Side-chain replacements in a nanobody against a DUF1659 protein

The target was a DUF1659 domain-containing protein from Eubacteriales, possibly a single domain of it: MAITADIKNVKVVLNLAKGSQTVSDCSKTATAEGLYSVGKAVAALLQEELEAVTKVEETSLIEE

The starting nanobody was: QLQLVESGGGLVQAGGSLRLSCTASGSIAIIGWFRQGPGKEREFVASISRLGKKPYYADSVKGRFTISRDNAKNTLYLQMNSLKSEDTAVYYCAALHRIRQNDISVHWGKGTRVTVSS

Here is the predicted structure of the unmutated complex.
Amino acid sequence: MAITADIKNVKVVLNLAKGSQTVSDCSKTATAEGLYSVGKAVAALLQEELEAVTKVEETSLIEE
Amino acid sequence: QLQLVESGGGLVQAGGSLRLSCTASGSIAIIGWFRQGPGKEREFVASISRLGKKPYYADSVKGRFTISRDNAKNTLYLQMNSLKSEDTAVYYCAALHRIRQNDISVHWGKGTRVTVSS
């Protein structure tokens, strides 16, 4: 009997000049570089300065 | 689910023009164009607001590219004039979709290739 970890979702929280913005439905396999790139793309579309990117991962712990 | 389909890419000589289109299958708040050249990171090209009144451009394309949108057709356009070899890239349409009040998702098209020969 083992406990496994199953990633349910990945999102990033962007610290922008005007406030924070959550970006949901990010790839579960994205690297830190990939997630930062998403942050830069969103900030560019919003025309805001990107100050920080925080990865948020929700993971289920499952007994199998 | 929001789908984005680009078209209009191709091979063009330097100094030429090309018009890209992106059709969305759902409601869009903010939409724009990015590009990825060979061996480079994806970079911002242009964006336009929901009402089509506030376009923004990367410095490298200002004066040569024009972004516009037709909200009735859910279609975004990029008119590219005075093309340079440096403009060679796969061009991606990208849209922000609002899930809830302070929560969005980013949607990407498959991309359309633009090759500018010298």

The site combined a helical face of the target (Val38, Lys40, Ala41, Val42, Ala44, Leu45 and Leu46), a strand from Ser20 to Val23, and loop residues Ser24, Asp25 and Gln47. Every structure here was predicted, and every binding verdict was computed from the modelled interface rather than measured.

Numbering is sequential along each chain and follows no antibody scheme. All replacements were in the nanobody, and each mutant was built on the template, meaning the best design so far.

The first mutant, Gly32Phe, replaced a glycine that only grazed target Leu45. Its complex was predicted to be far weaker than the template's. Phe32 packed on target Val38 and Ala41, but the nanobody shifted, and its Phe34 and Phe44 lost their original helix contacts. The added ring probably did not fit the original arrangement.

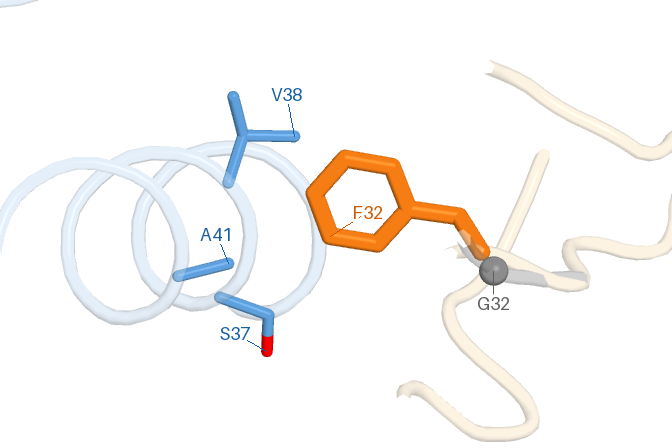
Gly32Phe near target Ser37, Val38 and Ala41, with the old binder laid onto the new pose (old side chain gray, new one orange, target residues blue). Here and below, any dashes link polar atoms that lie close in one sampled model; the description keeps to bonds found in a majority of the models.

Ile30Tyr, Leu96Arg and Ile104Leu came together. On the target, Ile30 had touched Leu45, Leu96 had covered Val42, Leu45 and Leu46, and Ile104 had rested on Gln21 and Val23. The variant was expected to bind far less strongly. No reliable pose emerged, though a charge facing the hydrophobic helix was a plausible cause.

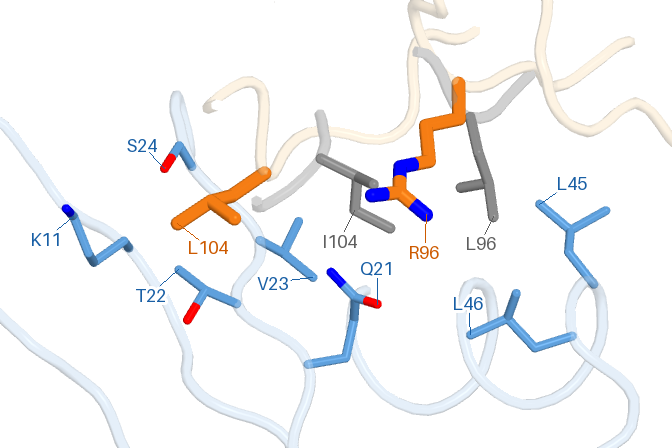
Ile104Leu and Leu96Arg laid onto the template's pose, near target Gln21, Val23, Leu45 and Leu46.

Tyr56Ser, Asn102Tyr and Ile104Phe changed a tyrosine lying against target Gln47, an asparagine hydrogen-bonded to target Ser20, Gln21 and Thr22, and the isoleucine on that same strand. Predicted engagement of the target waned sharply. The nanobody could not be placed with confidence, and no single replacement could be blamed.

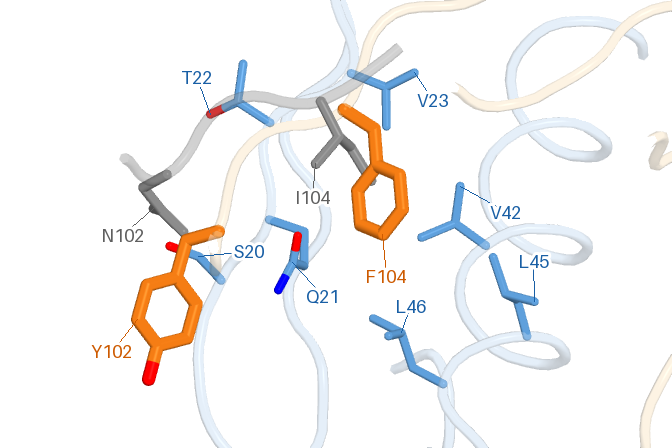
Ile104Phe and Asn102Tyr with target Ser20 to Val23, Val42, Leu45 and Leu46.

Ala94Leu enlarged a residue that just reached target Leu45. The modelled complex held less tightly than the template's. Leu94 now packed on that leucine, while nanobody Ile104 and Val106 gained contacts with target Val42 and Val23, respectively. These gains did not explain the loss.

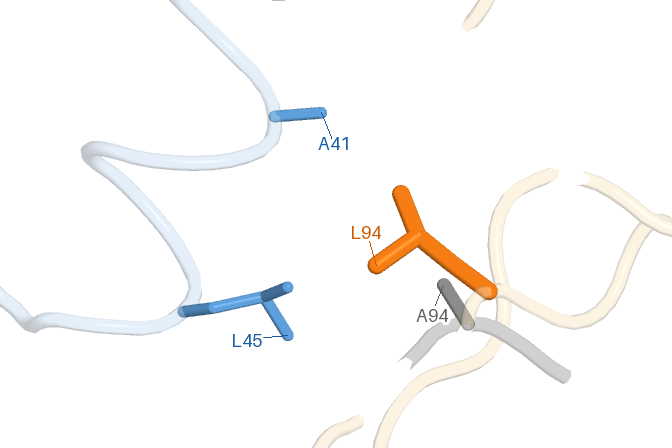
Ala94Leu beside target Ala41 and Leu45.

Ile104Asn replaced a residue that packed on target Gln21 and Val23 and paired backbones with target Thr22 and Ser24. By prediction, this variant bound less strongly. Asn104 kept the pairing and added hydrogen bonds, including one to target Gln21, but the pose moved and nanobody Phe44 and Tyr56 lost their packing. Polar bonds apparently could not substitute for a hydrophobic side chain here.

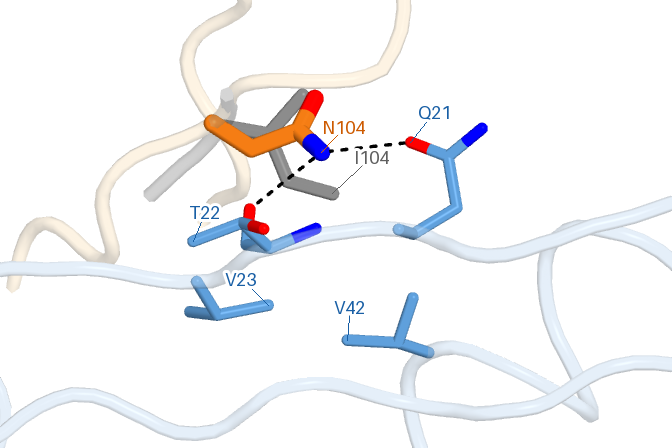
Ile104Asn with target Gln21, Thr22, Val23 and Val42.

Leu96Met swapped the leucine covering target Val42, Leu45 and Leu46. Computed engagement fell steeply. Met96 kept both target leucines but lost Val42, which nanobody Ile104 picked up. Since methionine is also hydrophobic, leucine's branched shape probably mattered.

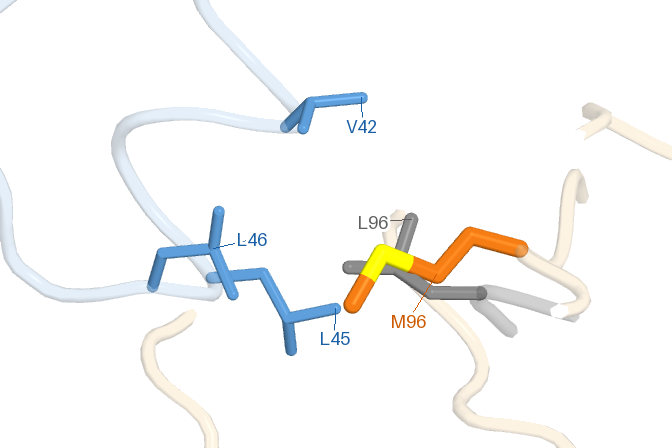
Leu96Met facing target Val42, Leu45 and Leu46.

Gly32Ser put a small polar side chain where glycine had brushed target Leu45. The complex was predicted to be much looser than the template's, and there was no dependable pose. Taken with the phenylalanine result, this suggested little tolerance for any side chain here.

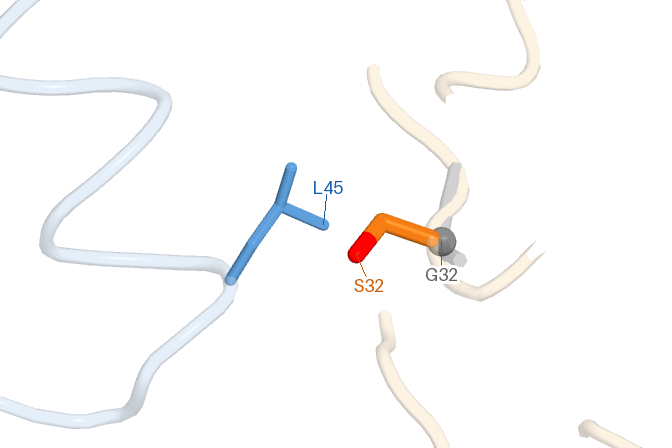
Gly32Ser laid onto the template's pose, beside target Leu45.

Ile30Met, Tyr56Glu and Ile104Asn altered residues touching the target's Leu45, Gln47 and strand, respectively. The variant was expected to bind much less strongly. Met30 reached target Leu45 and Leu46, Glu56 stayed on target Gln47, and Asn104 again traded packing for a hydrogen bond. The asparagine, already unfavorable alone, likely accounted for part of the drop.

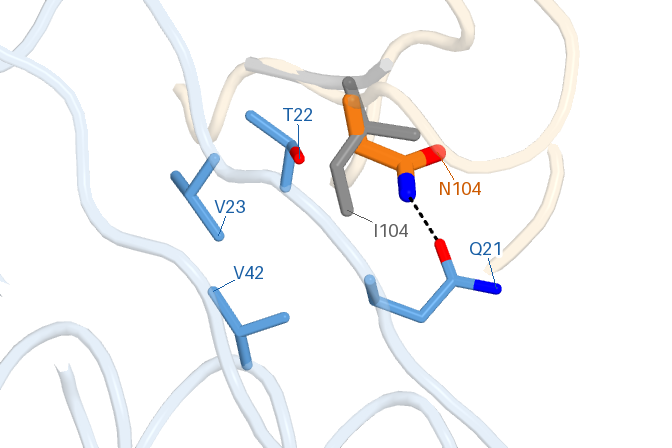
The Ile104Asn replacement of this triple mutant, with target Gln21 to Val23 and Val42.

Ser105Tyr replaced a serine in faint contact with target Val23, Ser24 and Asp25. Modelled engagement waned greatly. Tyr105 packed on target Ser24 and Asp25 and hydrogen-bonded to the latter, so the contacts offered no explanation.

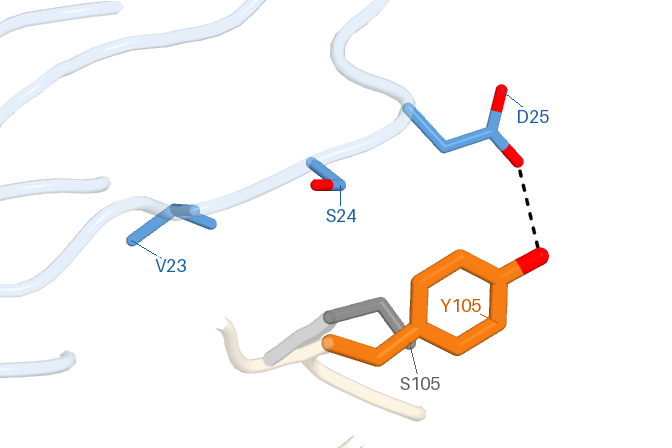
Ser105Tyr alongside target Val23, Ser24 and Asp25.

Gly32Leu, Ser47Met and Ile104Tyr changed the glycine near target Leu45, a serine packed against that leucine, and the strand-facing isoleucine. The predicted complex was far less tight than the template's. Leu32 made only glancing contact, Met47 met target Ala41, and Tyr104 covered target Val23, Val42 and Leu45. The pose shifted, and nanobody Phe34 and Phe44 lost the same contacts as with Gly32Phe, hinting that bulk at position 32 contributed.

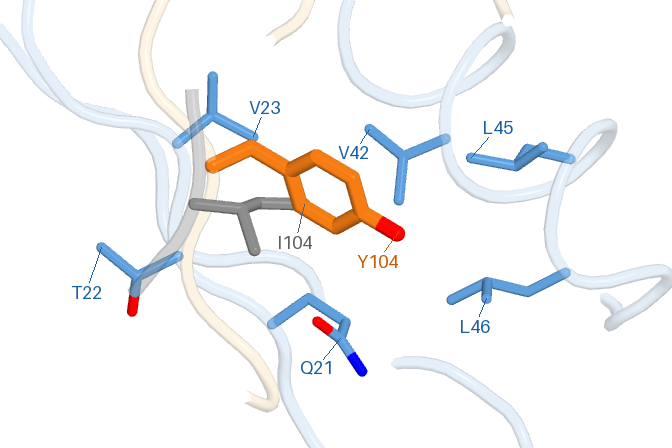
Ile104Tyr among target Gln21 to Val23, Val42, Leu45 and Leu46.

Ile104His exchanged the side chain resting on target Gln21 and Val23 for an imidazole. The variant was predicted to bind far more weakly. It gave no trustworthy pose, but a flat, polar ring was probably a poor match for a spot next to the target's valines.

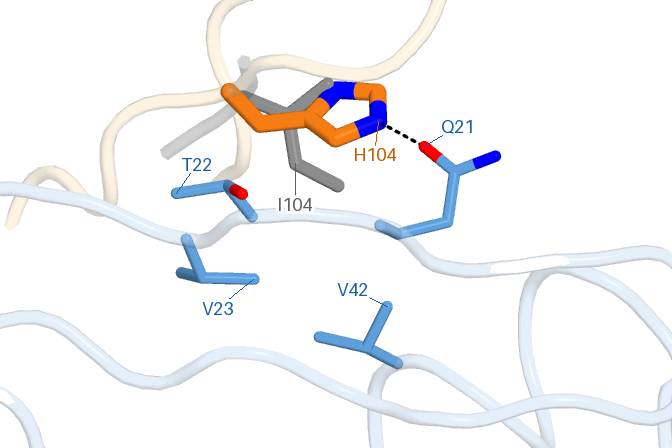
Ile104His with target Gln21, Thr22, Val23 and Val42.

Leu96Arg, now on its own, replaced the leucine on target Val42, Leu45 and Leu46. Predicted engagement dropped heavily, with no settled pose. Burying a charge against those side chains would be costly, and this replacement could have been enough to sink the earlier triple mutant that contained it.

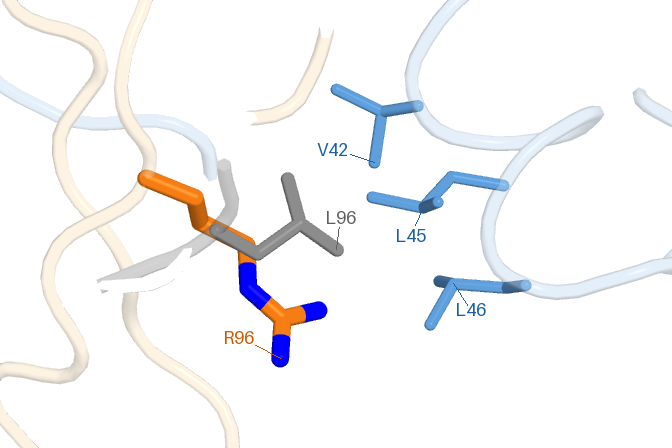
Leu96Arg facing target Val42, Leu45 and Leu46.

Ser47Tyr, Leu96Ile and Ile104Gln changed two residues that shared target Leu45 and one that lay on the target strand. The complex was computed to be much weaker than the template's. No pose was convincing, so altered shape at the helix and added polarity at the strand both remained possible causes.

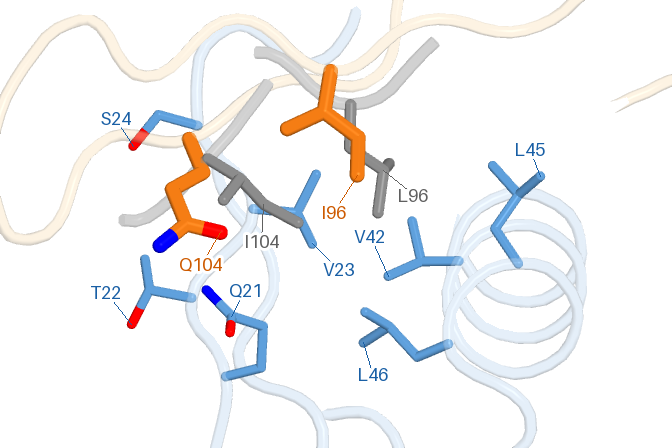
Ile104Gln and Leu96Ile laid onto the template's pose, near target Gln21 to Ser24, Val42, Leu45 and Leu46.

Gly32Tyr, Ile99Asn and Asp103Gln came next. Gly32 had grazed target Leu45, Ile99 had skimmed target Ser24 and Asp25, and Asp103 had packed on target Thr22 and hydrogen-bonded to Ser24. The variant was expected to bind far less strongly. Its placement was uncertain, although the outcome matched every other loss of Gly32.

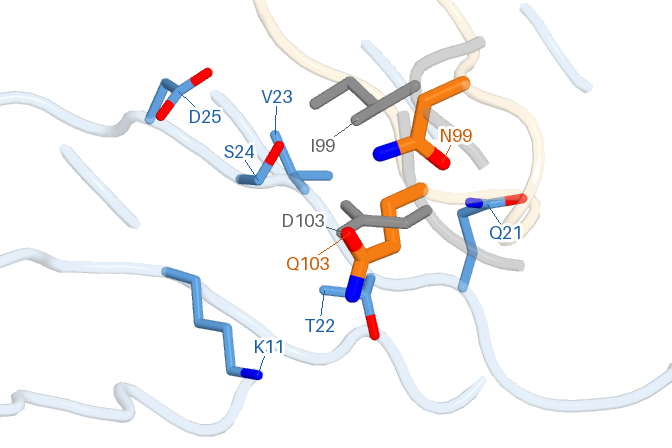
Asp103Gln and Ile99Asn with target Lys11 and Gln21 to Asp25.

Val106Leu lengthened a side chain that scarcely reached target Val23, Val38 and Val42. Predicted engagement of the target intensified, and this mutant became the template. Leu106 packed against target Val38 and Val42 with no contact lost elsewhere. The extra carbon probably closed a small hydrophobic gap without moving the nanobody.

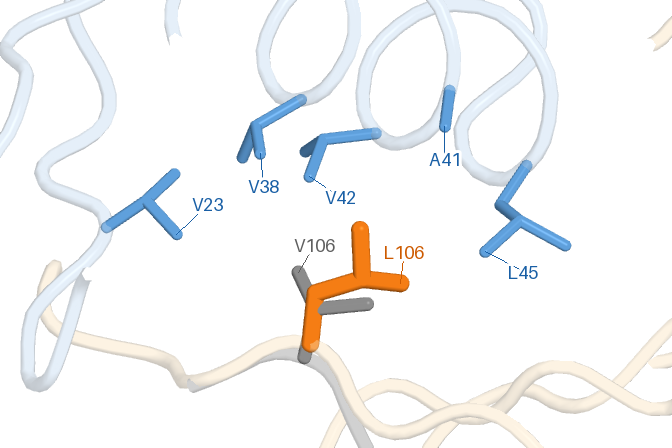
Val106Leu among target Val23, Val38, Ala41, Val42 and Leu45.

Ile31Met, Ile104Leu and Ser105Thr were made on that background. Ile31 had brushed target Leu45, Ile104 had packed on target Gln21 and Val23, and Ser105 had lightly touched target Val23 to Asp25. The modelled complex bound more tightly than the template, so all three replacements were carried forward. Met31 stayed marginal, Leu104 kept target Gln21 and the backbone pairing but lost its packing on Val23, and Thr105 settled on target Ser24 and Asp25. Nanobody Ala94 also gained packing on target Leu45. These modest changes may have refined the fit, but none was tested alone.

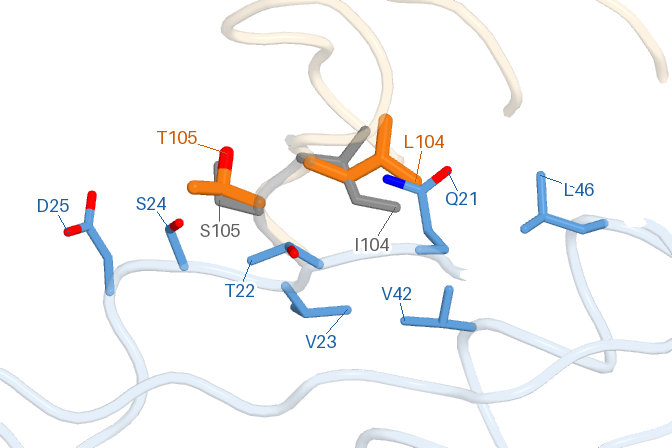
Ile104Leu and Ser105Thr with target Gln21 to Asp25, Val42 and Leu46.

Ile30Pro, Tyr56His and Asp103Ser replaced residues touching target Leu45, Gln47, and the Thr22 and Ser24 pair, respectively. The variant was predicted to bind about as strongly, and the template stayed. Pro30 barely met the helix, His56 kept target Gln47, and Ser103 retained only the bond to target Ser24. New hydrogen bonds from nanobody Ser47 to target Ala44 and Gln47 may have offset the lost packing.

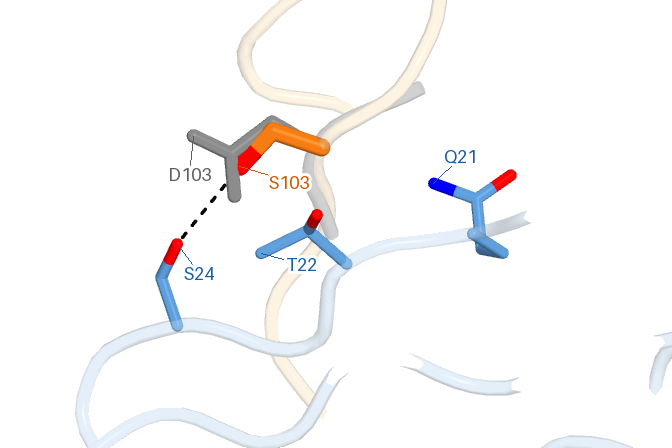
Asp103Ser beside target Gln21, Thr22 and Ser24.

Arg98Ser, Asn102His and Leu104Gln all involved target Gln21, which the arginine had grazed, the asparagine had hydrogen-bonded through its backbone, and the leucine had packed against. Computed engagement waned. Ser98 made no lasting contact, His102 kept only its backbone pairing with target Thr22, and Gln104 hydrogen-bonded to target Gln21 in place of packing. The resemblance to Ile104Asn made position 104 a suspect, though it was not isolated.

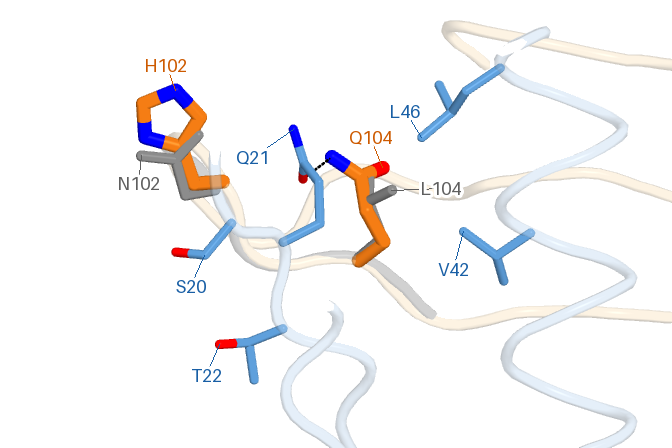
Leu104Gln and Asn102His with target Ser20 to Thr22, Val42 and Leu46.

Met31Gly, Tyr56Lys and Asn102Arg changed a marginal neighbor of target Leu45, the tyrosine on target Gln47, and the asparagine whose backbone bonded to target Gln21 and Thr22. The complex was predicted to hold about as tightly as the template's, and the mutant was not adopted. All three positions kept their contacts, while nanobody Ser47 gained a bond to target Gln47 and Leu104 reached target Leu46. Arginine was probably tolerated because both backbone bonds survived, whereas the histidine mutant had lost one.

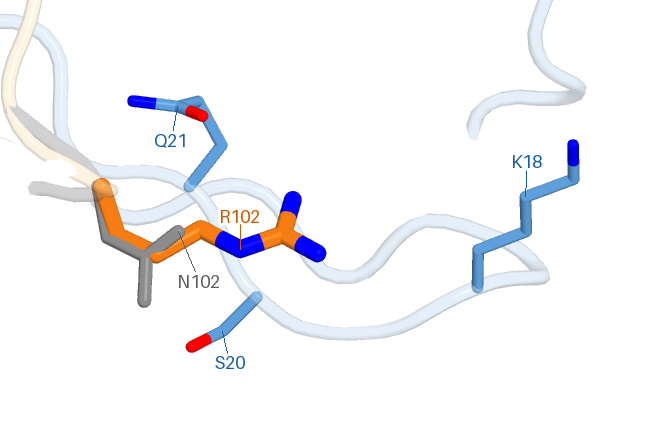
Asn102Arg near target Lys18, Ser20 and Gln21.

The best design overall carried Ile31Met, Ile104Leu, Ser105Thr and Val106Leu. It had a confidently modelled interface and was predicted to bind far better than the starting nanobody.

Its sequence was: QLQLVESGGGLVQAGGSLRLSCTASGSIAIMGWFRQGPGKEREFVASISRLGKKPYYADSVKGRFTISRDNAKNTLYLQMNSLKSEDTAVYYCAALHRIRQNDLTLHWGKGTRVTVSS

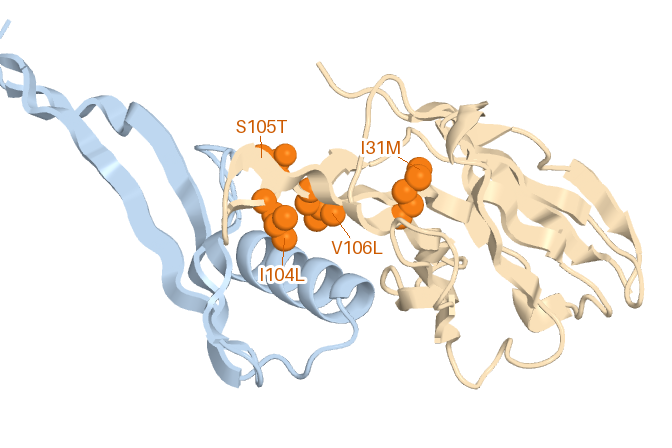
The whole final complex, with the target pale blue, the nanobody pale orange and the side chains that differ from the start as orange spheres.

For this target, the predictions favored a binder that covered the helix with hydrophobic side chains while pairing its backbone with the strand. Nanobody Phe34, Phe44, Leu96 and Trp108 covered the helix, although the three aromatics were never varied. Leucine was preferred at 96, and leucine at 106, reaching target Val38 and Val42, was the only replacement shown to help alone. Small residues suited positions 32 and 94, where glycine and alanine stayed.

Along the strand, nanobody positions 102 and 104 supplied the backbone bonds, and 104 did best with isoleucine or leucine. The best design also had a hydrogen-bonding side chain at 103 and a compact threonine at 105. Positions 30, 31, 56, 102 and 103 accepted some changes, at least in combination. The predictions argued against any side chain at 32, extra bulk at 94, charge or a different shape at 96, polar or aromatic residues at 104, and tyrosine at 105, even where such replacements added contacts.